Substitutions in a minibinder against gp16

The target is Mu-like prophage protein gp16 from Rhodobacterales.

Target sequence: MTISTNQLKLLWTAKTKVRLKDDDFRVALIHLTGCTSTKELDTDGFDVMMGLMEWMGFNPVSAHGPNYGDRPGMASFRQIEFIRTLWHEYTGGKAGEDELNKWLLSKWKLSSLRFLRADKAGKVITALKVMKSRAA

Starting binder: SLYEQLFRGSEEGQQRFIRRFARGTGVDLELILEAARRLSGSAEKPRQFLEELAELRRRKRAENQ

Every structure and outcome here is a model's prediction rather than an experimental measurement.

Problem. The starting binder is the first template, the best design so far. Its Gly13 grazes target Trp55, while its Phe7 and Leu39 make no lasting contact. Is Phe7Tyr + Gly13Ala + Leu39Tyr predicted to attach better?

Solution. Yes, it is predicted to attach better and becomes the template. Ala13 rests against target Trp55, while neither tyrosine engages. The added methyl may fill a gap and steady the helix, though this round cannot isolate it.

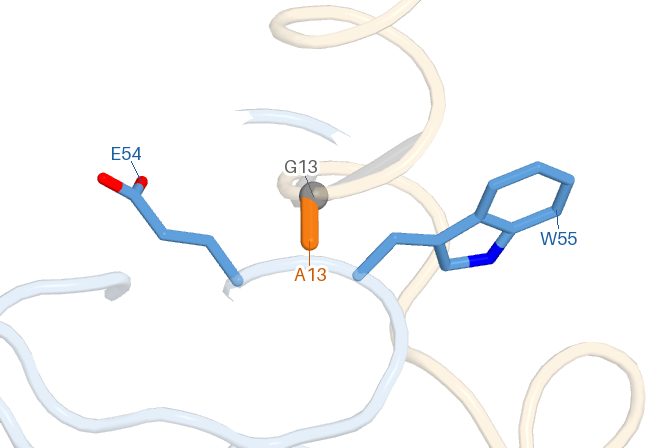
Binder Gly13Ala, with the old residue gray, the new orange, and target Glu54 and Trp55 blue. Each close-up shows one of several predicted models, with close polar atoms joined by dashes; some don't hold up in repeat predictions, and the text doesn't count them.

Problem. Binder Arg23 forms salt bridges with target Asp44 and Asp47, and binder Phe49 meets target Trp55. Binder Arg57 hydrogen-bonds to the target backbone at Ile30 and His31 and leans on Thr33. Does Arg23Tyr + Phe49Leu + Arg57Lys favour or disfavour binding?

Solution. It strongly disfavours predicted binding and is dropped. The variant cannot be placed reliably, so its contacts offer no explanation.

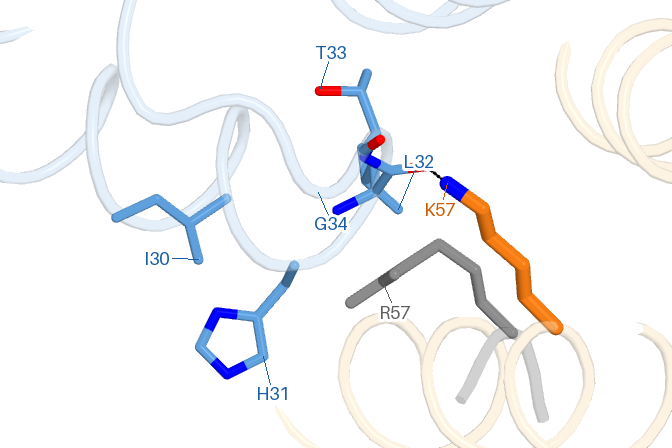
Binder Arg57Lys beside target Ile30 through Gly34.

Problem. Binder Pro46, in the fourth helix, has no consistent target contact. How does Pro46Met bind compared with the template?

Solution. It is predicted to bind more tightly and is carried forward. Met46 reaches target Trp55, probably burying more of the ring. Removing proline may also help the helix.

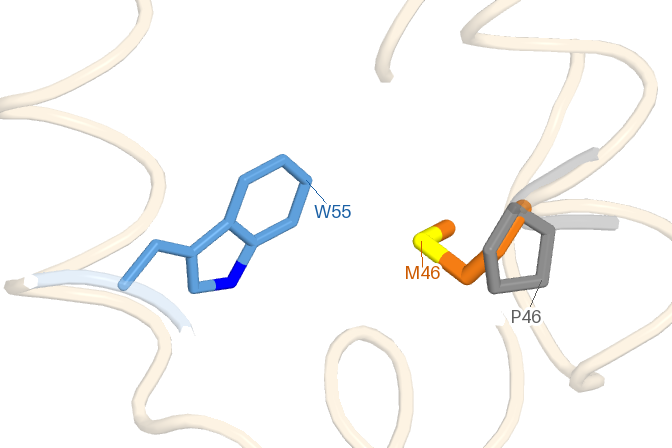
Binder Pro46Met beside target Trp55.

Problem. Binder Leu6 nestles against target Leu52, Trp55 and Met56, its backbone hydrogen-bonding to Trp55. Binder Phe21 contacts target Leu32, and binder Arg57 holds the target backbone. Does Leu6Lys + Phe21Gly + Arg57Met attach better?

Solution. No, it is predicted to attach far less well, and the template stays. No dependable arrangement emerges. Losing two hydrophobic side chains and arginine's hydrogen bonds together is a plausible cause.

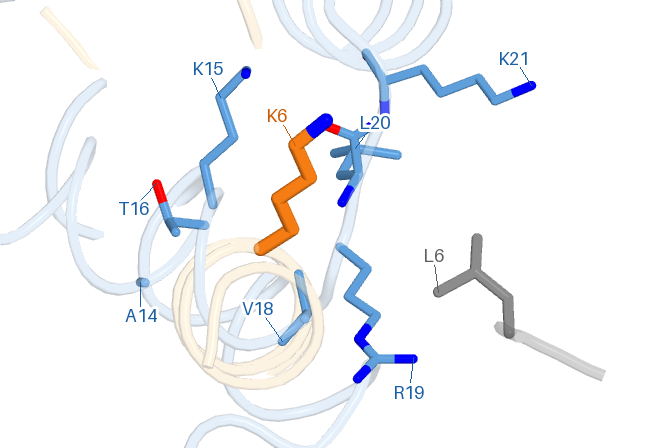
Binder Leu6Lys, overlaid on the template's pose, with target residues including Val18, Arg19 and Leu20.

Problem. Binder Leu2 touches target Leu20, Asp24 and Met56, binder Leu6 sits against target Leu52, Trp55 and Met56, and binder Glu12 has no regular partner. Does Leu2Glu + Leu6Trp + Glu12Asn favour binding?

Solution. It greatly disfavours modelled binding and is discarded. The binder shifts, with Glu2 and Asn12 unengaged and Trp6 just brushing target Asn59. A charge and a bulky ring probably fit this largely hydrophobic patch poorly.

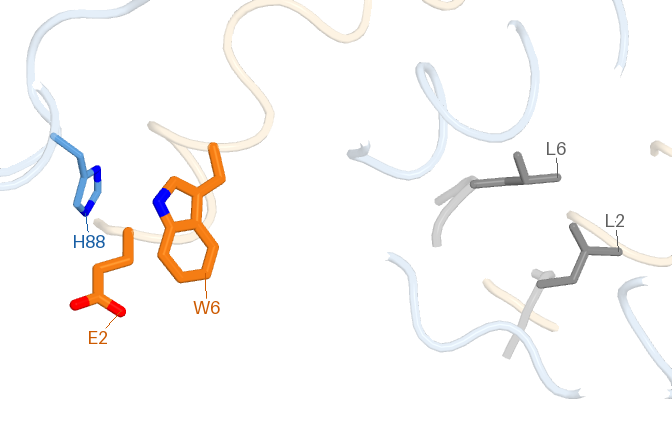
Binder Leu2Glu + Leu6Trp, with target His88.

Problem. Binder Leu2 lies against target Leu20, Asp24 and Met56, while binder Arg19 makes no persistent contact. How does Leu2Tyr + Arg19Glu compare with the template?

Solution. It is predicted to bind about as well, so the template stays. Tyr2 keeps leucine's partners and Glu19 remains free, which may explain the tie.

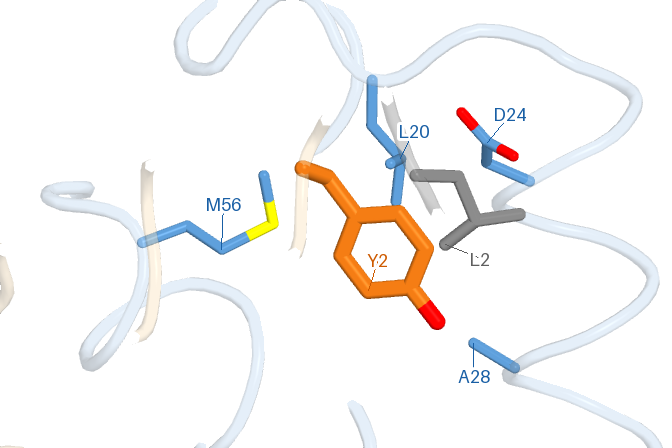
Binder Leu2Tyr with target Leu20, Asp24, Ala28 and Met56.

Problem. Binder Leu6 covers target Leu52, Trp55 and Met56, binder Arg23 here only skims target Asp47, and binder Ala54 meets target His31. Does Leu6Ala + Arg23Trp + Ala54Asn attach better?

Solution. No, computed attachment is weaker, and the variant is dropped. Asn54 hydrogen-bonds to target His31, but Ala6 loses contact, Trp23 scarcely reaches target Asp44, and the binder moves. Shrinking position 6 may loosen the first helix's hold.

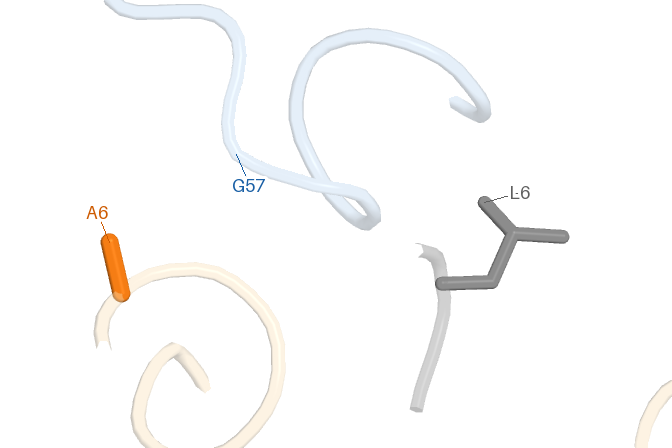
Binder Leu6Ala, with target Gly57.

Problem. Binder Leu2 contacts target Leu20, Asp24 and Met56, and binder Gly24 grazes target Asp44 and Val48. Does Leu2Phe + Gly24Ala favour or disfavour binding?

Solution. It favours predicted binding, and both substitutions join the template. Phe2 adds target Ala28 and Leu52 to leucine's partners. Ala24 settles against target Asp44, which also gains a salt bridge from binder Arg23. Fuller packing at either site could be responsible.

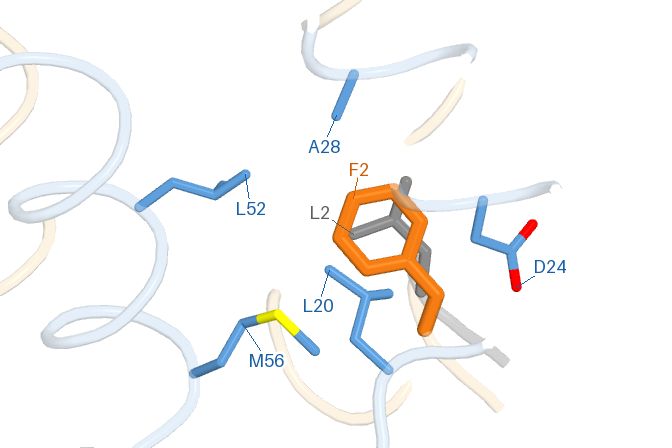
Binder Leu2Phe with target Leu20, Asp24, Ala28, Leu52 and Met56.

Problem. Binder Phe2 spans target Leu20, Asp24, Ala28, Leu52 and Met56, and binder Ala13 touches target Trp55. How does Phe2Ile + Ala13Gly bind relative to the template?

Solution. It is predicted to bind more weakly and is set aside. Ile2 retains only target Leu20 and Asp24, and Gly13 hardly meets target Trp55. Both probably bury less hydrophobic surface.

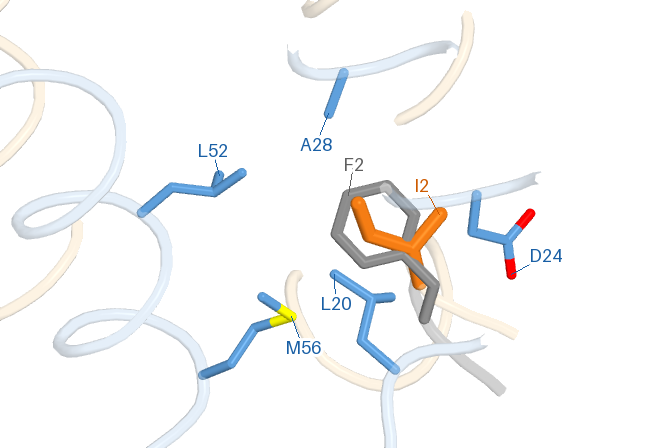
Binder Phe2Ile with target Leu20, Asp24, Ala28, Leu52 and Met56.

Problem. Binder Gln5 hydrogen-bonds to the backbone of target Val18 and touches target Met56. Binder Ala13 meets target Trp55, and binder Arg57 bonds to target Ile30 and His31. Does Gln5Met + Ala13His + Arg57Lys attach better?

Solution. No, it is expected to attach less well, and the template stands. Met5 contacts target Met56, His13 target Trp55, and Lys57 target Leu32 and Thr33. The hydrogen bonds from positions 5 and 57 vanish, suggesting that packing alone cannot replace them.

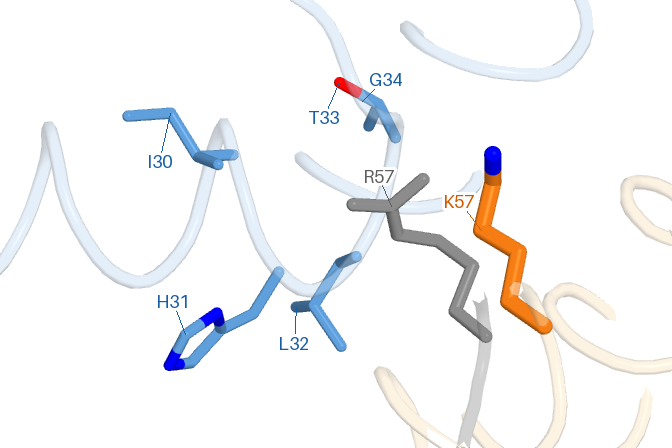
Binder Arg57Lys with target Ile30 through Gly34.

Problem. Binder Arg57 bonds to the target backbone at Ile30 and His31 and lies along Thr33. Does Arg57Thr alone favour binding?

Solution. It disfavours predicted binding and is not kept. Thr57 loses contact, probably being too short. A new bond from binder Arg61 to the backbone of target Thr33 apparently does not compensate.

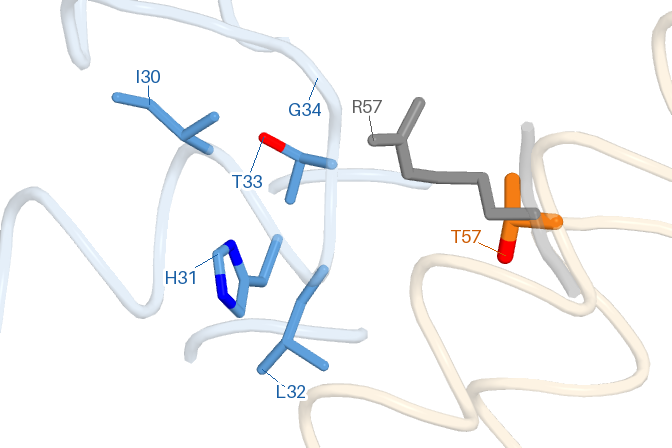
Binder Arg57Thr with target Ile30 through Gly34.

Problem. Binder Phe2 fills the patch around target Ala28 and Leu52, binder Arg16 pairs with target Glu54, and binder Arg57 holds the target backbone. How does Phe2Tyr + Arg16His + Arg57Thr compare with the template?

Solution. Modelled binding is much weaker, so the template remains. Tyr2 misses target Ala28 and Leu52, His16 only brushes target Glu54, and Thr57 is unengaged. The drop exceeds that for Arg57Thr alone, suggesting a further cost from the lost packing, the lost salt bridge or both.

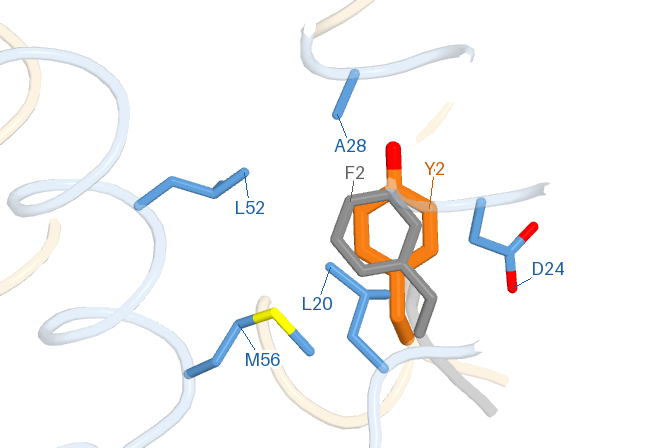
Binder Phe2Tyr with target Leu20, Asp24, Ala28, Leu52 and Met56.

Problem. Binder Arg20 lies across target Asp47 and Gly51, pairs with target Glu54, and hydrogen-bonds to target Tyr68 and the Asp47 backbone. Binder Phe2 covers the patch around target Ala28 and Leu52. Does Phe2Leu + Arg20Tyr attach better?

Solution. No, it is predicted to attach less well and is dropped. Leu2 falls short of target Ala28 and Leu52. Tyr20 keeps arginine's packing and bonds to target Ser111, but gives up its polar links. Either loss could matter.

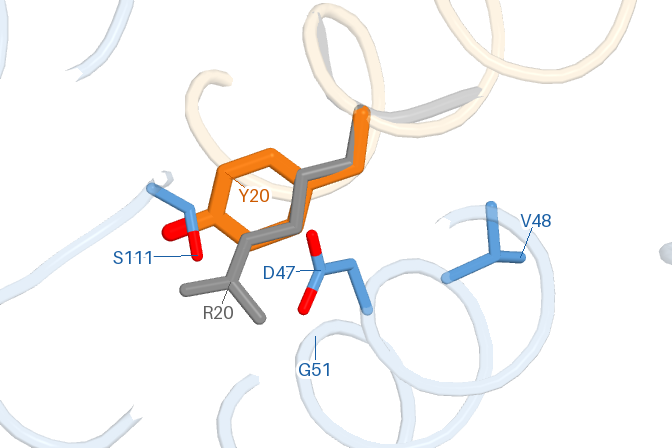
Binder Arg20Tyr with target Asp47, Val48, Gly51 and Ser111.

Problem. Binder Arg20 engages target Asp47, Gly51, Glu54 and Tyr68. Does Arg20Trp favour or disfavour binding?

Solution. It disfavours computed binding and is discarded. Trp20 touches only target Asp47, and binder Arg23 loses its salt bridges. As with tyrosine, a neutral ring seems a poor replacement for positive charge beside these acidic residues.

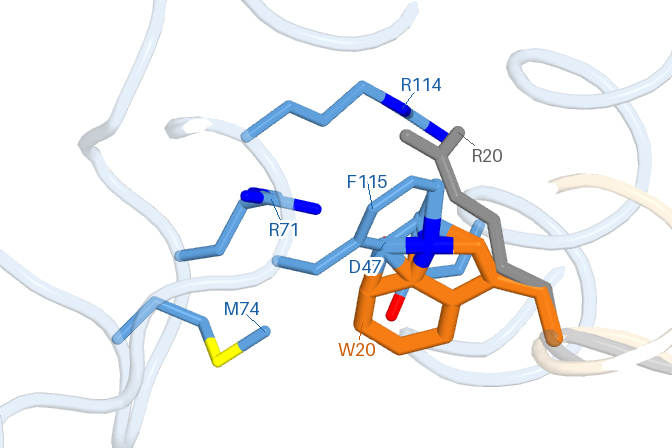
Binder Arg20Trp with target Asp47, Arg71, Met74, Arg114 and Phe115.

Problem. Binder Leu6 fits against target Leu52, Trp55 and Met56. How does Leu6Val bind compared with the template?

Solution. It is predicted to bind more weakly, so leucine stays. Val6 keeps its backbone hydrogen bond and still touches target Trp55 and Met56, but misses Leu52, while binder Phe2 loses target Ala28. This site appears to need reach as well as hydrophobicity.

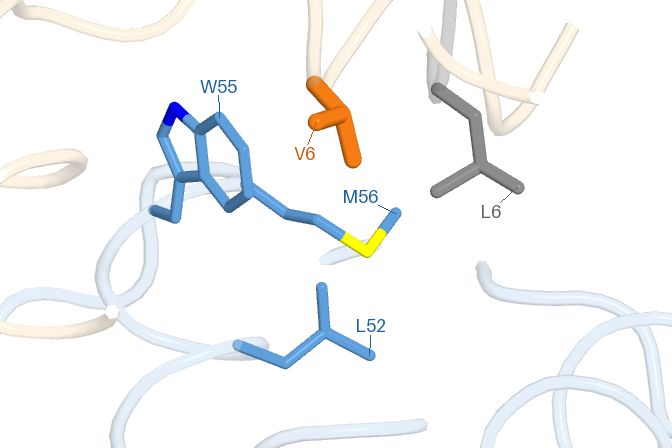
Binder Leu6Val with target Leu52, Trp55 and Met56.

Problem. Binder Phe21 rests on target Leu32, and binder Leu50 skims target His31, Leu32 and Trp55. Does Phe21Met + Leu50Arg attach better?

Solution. No, predicted attachment is far weaker, and the template is unchanged. With no trustworthy placement, the cause is uncertain. Removing a ring and adding charge near a hydrophobic surface could both contribute.

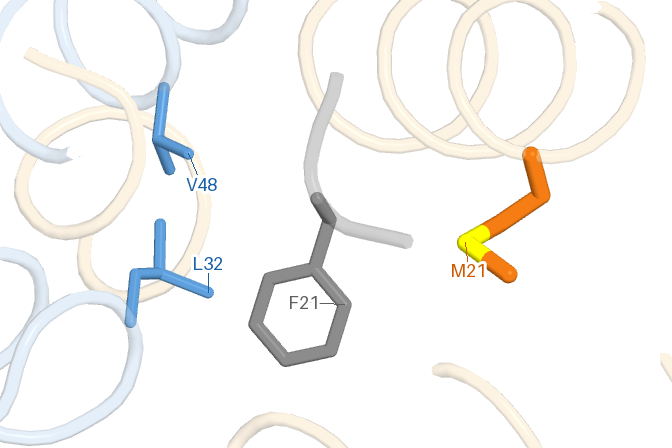
Binder Phe21Met, overlaid on the template's pose, with target Leu32 and Val48.

The best design carries Leu2Phe + Phe7Tyr + Gly13Ala + Gly24Ala + Leu39Tyr + Pro46Met. It is predicted to bind far better than the starting binder, through a confidently modelled interface.

Final binder: SFYEQLYRGSEEAQQRFIRRFARATGVDLELILEAARRYSGSAEKMRQFLEELAELRRRKRAENQ

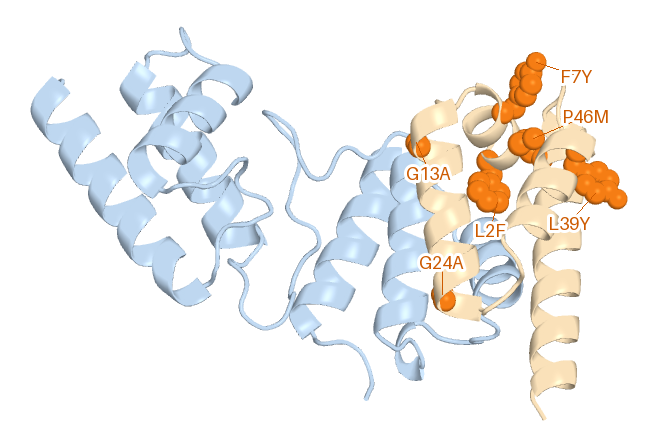
The final complex, with the target pale blue, the binder pale orange and side chains that differ from the start as orange spheres.

The predictions favour hydrophobic cover over target Leu32, Leu52, Trp55 and Met56, supplied by binder Phe2, Leu6, Ala13, Phe17, Phe21, Met46, Phe49 and Leu53. Single substitutions support leucine at 6 and methionine at 46, whereas phenylalanine at 2 and alanine at 13 and 24 are supported only in combinations.

Around that core, they favour long polar side chains: binder Arg16, Arg20 and Arg23 facing the acidic stretch of target Asp44, Asp47 and Glu54, and binder Gln5 and Arg57 reaching the target backbone. The evidence is most direct for Arg20 and Arg57. The predictions argue against aromatic rings at 20, a short side chain at 57, smaller or much bulkier residues at 6 and, more tentatively, new charges against the hydrophobic surface.